# Design review: a minibinder for a Bacteroidales IS200/IS605 family transposase

The target is an IS200/IS605 family transposase from Bacteroidales.

Target sequence: MSKVNALYHIVFCTKKRKMTIPLEYAEDLYRFIWKEISTTGSHLIRIGGIQNHLHLLIDLHPSVALAELMRNIKGRSSVWMQSDSRFPKFTGWAAEYFASTLSPEAKNAVINYIKEQRTHHLGMHLDKEVEEMYRYAGLHYDPRDMQ

Starting binder sequence: DKEEEAMDAFIEENNRDMFEFLRRLIRARVREAKNNAGARLVLIMLYRRLMKMFSNPYIKRRIREIFLELIREALGGGEGFPEIRGLIEEIKAN

Every structure here, and every gain or loss in binding, was computed rather than measured.

## Step 1: I11R

Against the starting sequence, I11R was computed to be positive for binding. In the binder's first helix, Ile11 had rested against target Arg31. Arg11 formed a salt bridge with target Glu27, which may have outweighed its closeness to the like charge of Arg31. The mutation was carried forward.

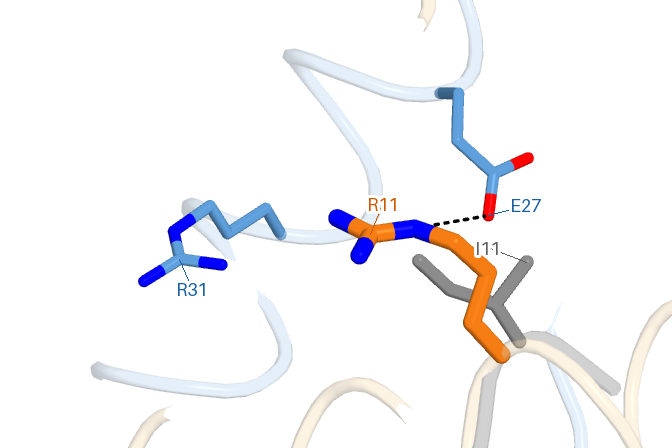
I11R beside target Glu27 and Arg31, with the old side chain in gray, the new one in orange and target residues in blue. In every panel, a dashed line is a polar contact in that particular model; the text counts only contacts that most of the models share.

## Step 2: M7W

In this model, M7W left the binder no better or worse at binding. Met7, in the first helix, had packed against target Arg31 and Trp34, and the larger tryptophan also reached Glu27 and Tyr30. Binder Arg11 lost its salt bridge, however, possibly cancelling the benefit. The parent sequence stayed unchanged.

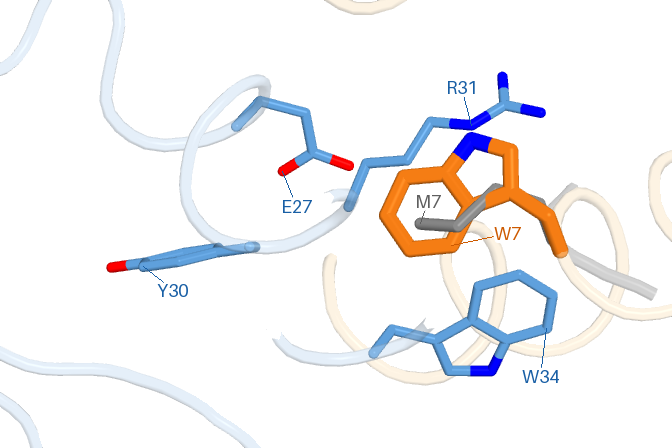
M7W with target Glu27, Tyr30, Arg31 and Trp34.

## Step 3: N14Q

For predicted binding, N14Q was very harmful. Asn14, in the first helix, lay against target Ile47 in a strand and hydrogen-bonded to its backbone. Gln14 kept both contacts, but its own backbone bonded to target Arg46 in place of Arg118. Binder Phe10 lost its packing on Arg46, and Arg11 its salt bridge. The extra methylene may have crowded the site, and the mutation was dropped.

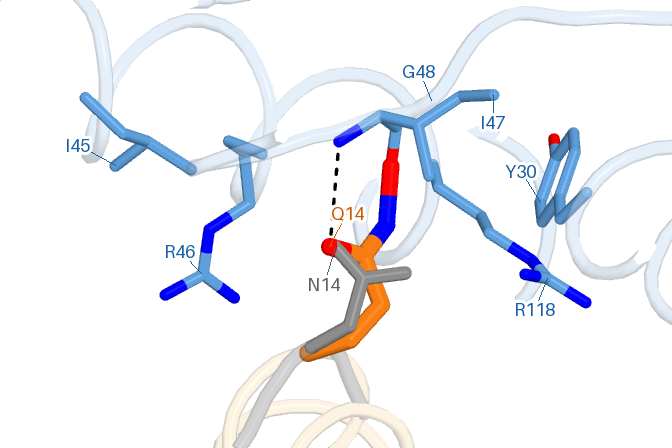
N14Q with target Tyr30, Ile45 through Gly48, and Arg118.

## Step 4: M7W+L25F

M7W+L25F probably made a better binder, according to the prediction. Trp7 again spread across target Glu27, Tyr30, Arg31 and Trp34 at the expense of the Arg11 salt bridge. Farther along the first helix, Leu25 had touched only target Met146, whereas Phe25 also reached Leu126 and Val130, a nonpolar patch suited to an aromatic ring.

Since M7W alone had been neutral, the gain likely came from Phe25 or from the pairing; L25F was never tried alone. Both mutations entered the parent sequence.

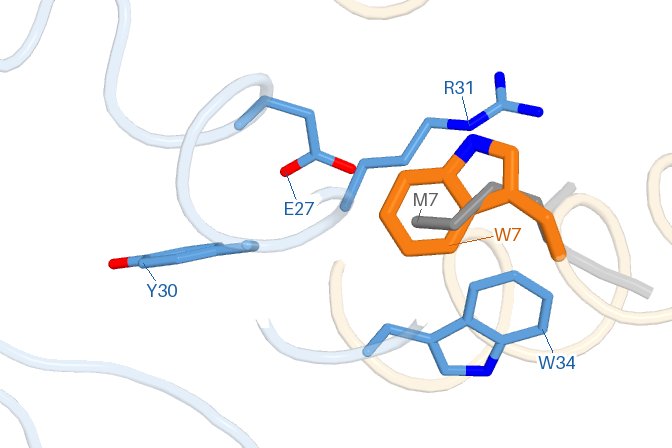
M7W with target Glu27, Tyr30, Arg31 and Trp34.

## Step 5: F25Y+R29K

F25Y+R29K essentially left predicted binding as it was. Tyr25 stayed on target Leu126 and Val130 and hydrogen-bonded to Asp127, but left Met146. One turn along, Lys29 lacked the hydrogen bond Arg29 had made to target Tyr134, though it packed against Val130, Tyr134 and Met146. These exchanges may have balanced out. Neither mutation was kept.

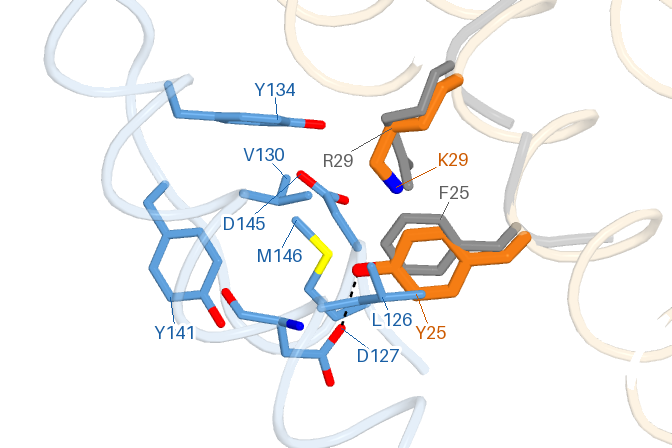
F25Y+R29K with target Leu126, Asp127, Val130, Tyr134 and Met146.

## Step 6: N14Y+R49L

Relative to the parent sequence, N14Y+R49L was computed to be strongly negative for binding. Tyr14 packed against target Tyr30, Ile47 and Arg118 and hydrogen-bonded to Arg118, but lost the bond to the Ile47 backbone. Binder Phe10 also came off Ile45 and Arg46. In the second helix, Leu49 retained the packing of Arg49 on target Glu129 and Met133 without the salt bridge to Glu129.

Bulk at position 14 was a plausible cause, although the two effects could not be separated. Both mutations were dropped.

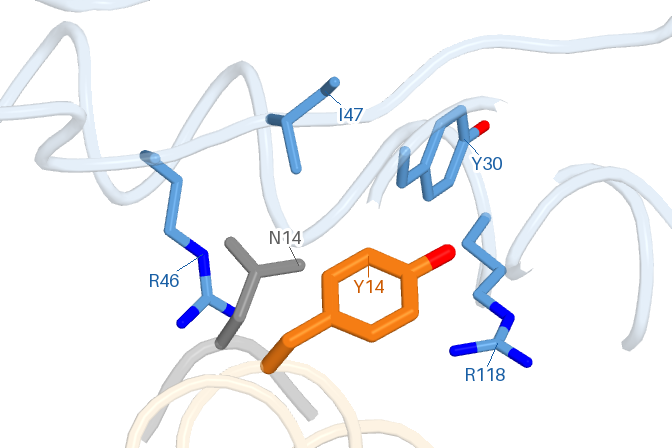
N14Y with target Tyr30, Arg46, Ile47 and Arg118.

## Step 7: N14Q

With Trp7 and Phe25 now present, N14Q appeared to leave the modelled binder far worse at binding. Gln14 hydrogen-bonded to the backbone of target Ile45 instead of Ile47 and leaned on Arg46. Binder Phe10 again lost Arg46, and Asn15 lost its hydrogen bond to target Glu27. New salt bridges from binder Glu3 and Arg11 evidently did not compensate, so Asn14 stayed.

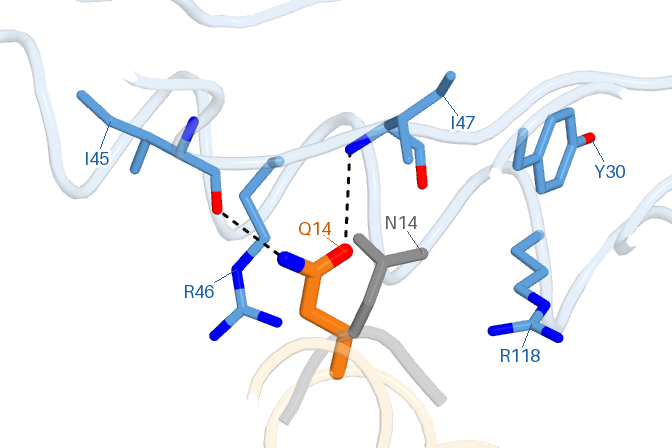
N14Q with target Tyr30, Ile45, Arg46, Ile47 and Arg118.

## Step 8: S55G

S55G was beneficial for predicted binding. Ser55, in the loop between the binder's second and third helices, had packed against target loop residues Glu24 and Tyr25 and hydrogen-bonded to Glu24. Gly55 kept only the backbone-to-backbone bond with Glu24, while neighboring binder Asn56 gained one of its own to that residue. Glycine's small size and flexibility may have let the two loops pair more closely. It joined the parent sequence.

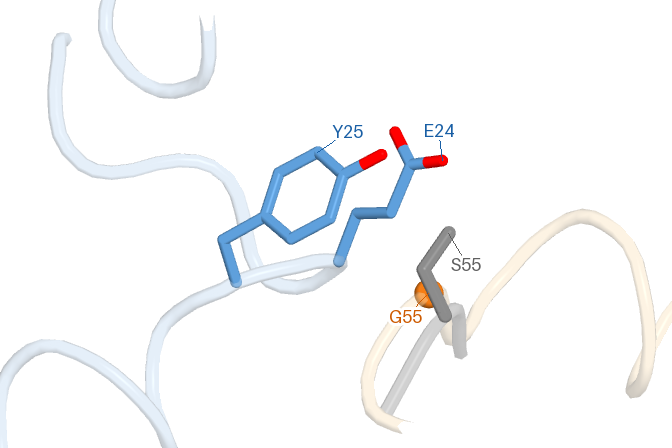
S55G with target Glu24 and Tyr25.

## Step 9: N14Q

On the Gly55 background, N14Q was predicted to give a much worse binder. Gln14 reproduced the contacts of Asn14 with target Arg46 and Ile47, yet binder Phe10 lost its packing on Ile45 and Arg46. This suggested that the longer side chain did its damage by disturbing a neighbor. It was not kept.

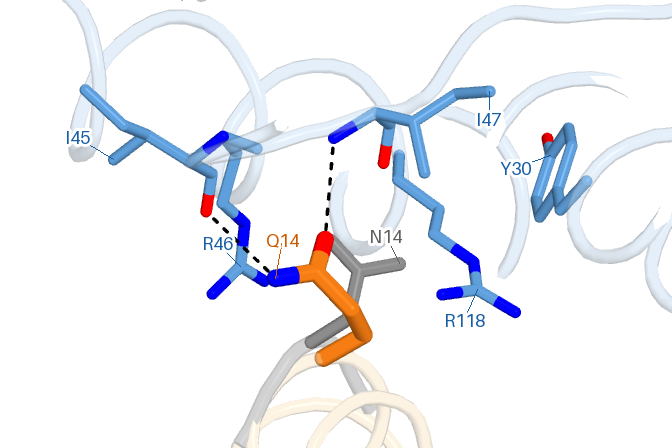
N14Q with target Tyr30, Ile45, Arg46, Ile47 and Arg118.

## Step 10: E3Y

E3Y did little to modelled binding. Near the start of the first helix, Glu3 had packed against target Trp34 and Lys35 and formed a salt bridge with the lysine. Tyr3 preserved only the packing. Either that charge pair mattered little or the ring made up for it. The parent sequence retained Glu3.

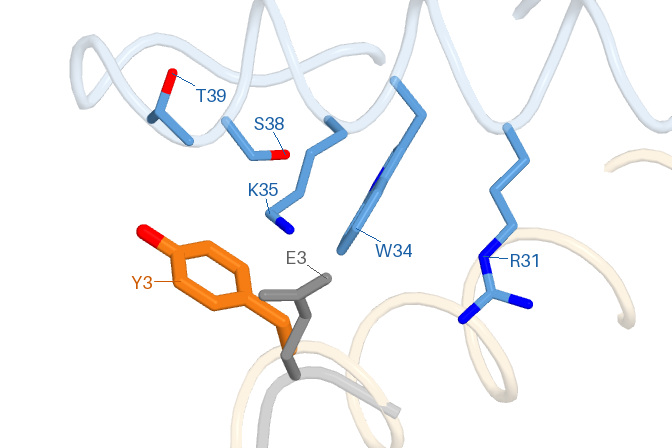
E3Y with target Arg31, Trp34, Lys35, Ser38 and Thr39.

## Step 11: D17V

D17V was computed to be negative for binding. From the first helix, Asp17 had formed salt bridges with target Arg46 and Lys115. Val17 still touched Lys115 but could offer no countercharge to either, which probably explained the loss. Asp17 was retained.

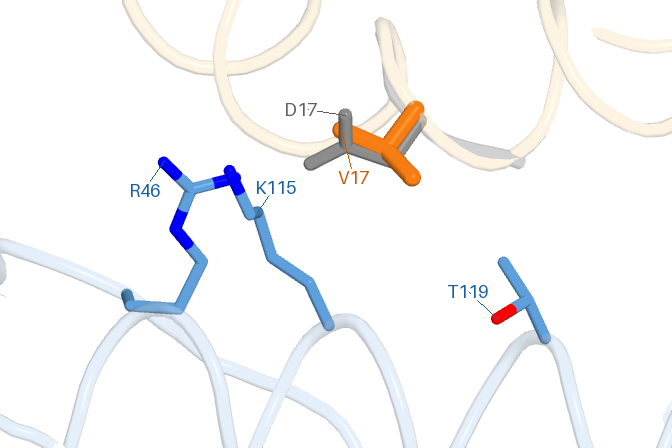
D17V with target Arg46, Lys115 and Thr119.

## Step 12: A6E+N14Q

In this model, A6E+N14Q left the binder much worse at binding. Glu6, in the first helix, packed against target Trp34 as Ala6 had. Gln14 added hydrogen bonds to target Arg46 and the Ile45 backbone, but binder Phe10 again lost contact with both residues. The result resembled N14Q alone, suggesting that extra hydrogen bonds could not repair the fit. Neither mutation was kept.

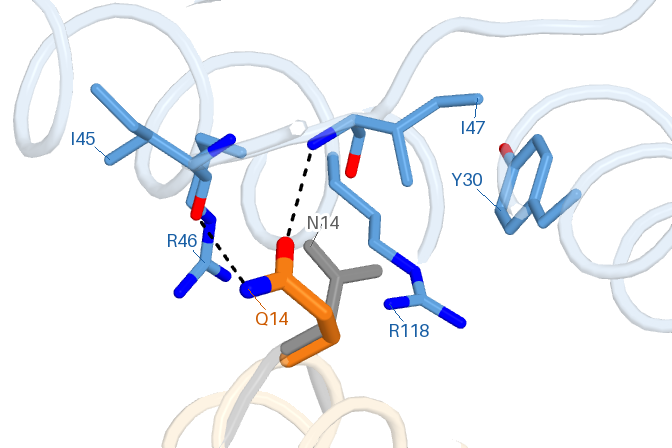
N14Q with target Tyr30, Ile45, Arg46, Ile47 and Arg118.

## Step 13: A6E

By itself, A6E was inconsequential for predicted binding. Glutamate took over alanine's contact with target Trp34 and found no charged partner. This pointed to Gln14 as the source of the previous step's loss. The parent sequence kept Ala6.

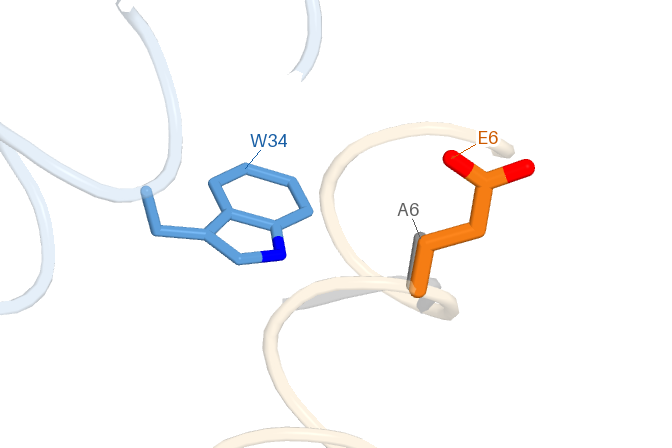
A6E with target Trp34.

## Step 14: N14Q+A28G

The prediction for N14Q+A28G was a far worse binder. Gln14 held on to target Ile47 and pressed against Arg46, while binder Phe10 once more lost Ile45 and Arg46. Ala28, in the first helix, had only grazed target Asp145, and Gly28 made no lasting contact. Glycine can destabilize a helix, but N14Q alone had already caused a large loss. Both were dropped.

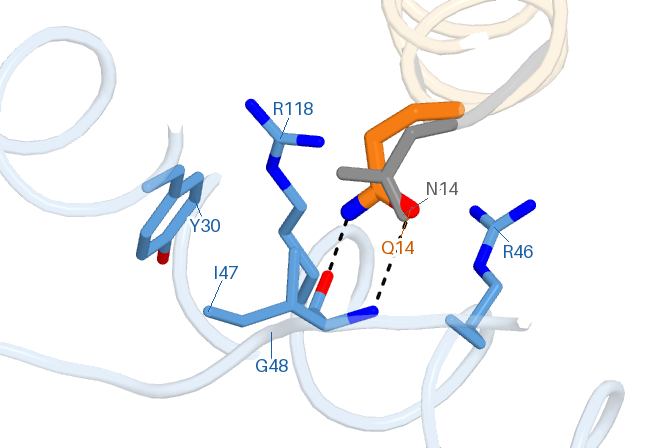
N14Q with target Tyr30, Arg46, Ile47, Gly48 and Arg118.

## Step 15: F54L

F54L sharply reduced predicted binding. Phe54, in the binder loop next to Gly55, had packed against target Leu23, whereas Leu54 only brushed Leu23 and Glu24. The backbone bond between binder Asn56 and target Glu24, gained with S55G, also disappeared. The ring may therefore have both filled space and held the loop in position. Phe54 stayed.

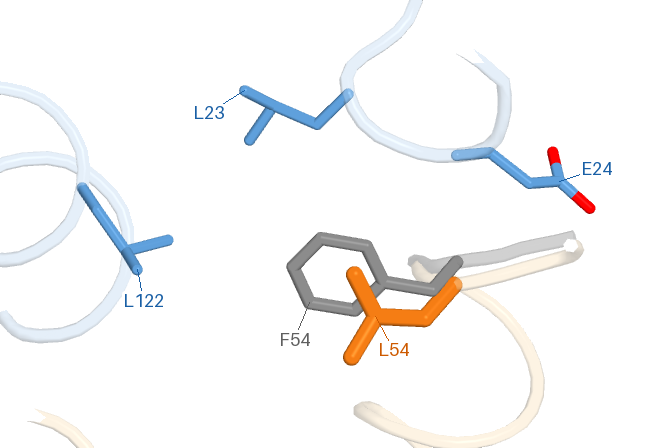
F54L with target Leu23, Glu24 and Leu122.

## Step 16: R49H

Compared with the parent sequence, R49H was computed to be flat for binding. His49 packed against target Glu129 and Met133 as Arg49 had, but without the salt bridge, and binder Met53 shifted from target Leu126 to Leu122. The salt bridge thus seemed dispensable, which made Tyr14 the likelier cause of the loss in step 6. The mutation was not adopted.

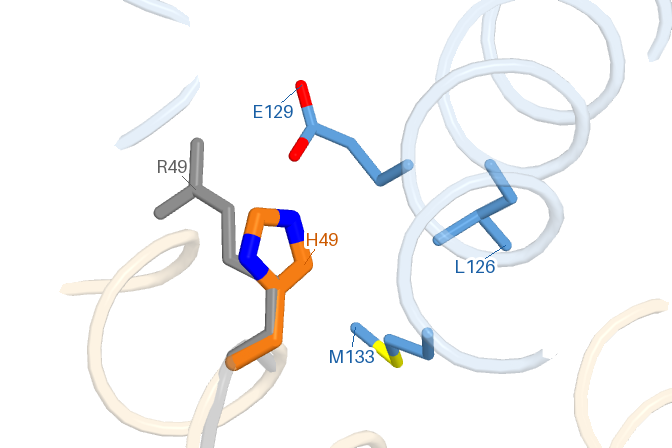
R49H with target Leu126, Glu129 and Met133.

## The final design

The best design came from step 8 and carried M7W+I11R+L25F+S55G. It was predicted to bind far better than the starting design, with a confidently modelled interface.

Final binder sequence: DKEEEAWDAFREENNRDMFEFLRRFIRARVREAKNNAGARLVLIMLYRRLMKMFGNPYIKRRIREIFLELIREALGGGEGFPEIRGLIEEIKAN

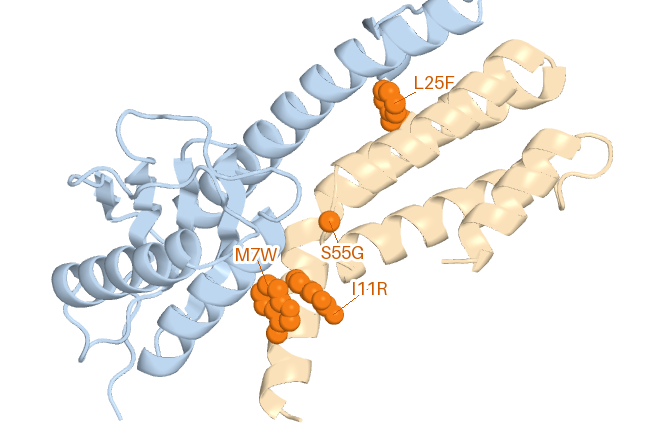
The final complex, with the target in pale blue, the binder in pale orange and side chains that differ from the start as orange spheres.

## What the target wants from a binder

Along the target's Leu44 to Ile47 strand, the predictions favored a close fit: binder Phe10 packed against it, a short Asn14 bonded to the Ile47 backbone, and an acidic Asp17 between Arg46 and Lys115. At target Leu23 and Glu24, they favored an aromatic Phe54 followed by Gly55, with the loops paired through their backbones.

The favored design also placed aromatic Phe25 on target Leu126, Val130 and Met146, and Trp7 against Tyr30 and Trp34, though these helped only when tested together. Arg11 improved predicted binding when introduced, but made no steady target contact in the final model, so its later value was uncertain.

Binder positions 3, 6 and 49 tolerated tyrosine, glutamate and histidine respectively, and Tyr25 with Lys29 was also neutral. The predictions argued against valine at 17, leucine at 54 and, most consistently, a longer side chain at 14. Every replacement of Asn14 cost Phe10 its contact with Arg46, even when the new residue made more hydrogen bonds.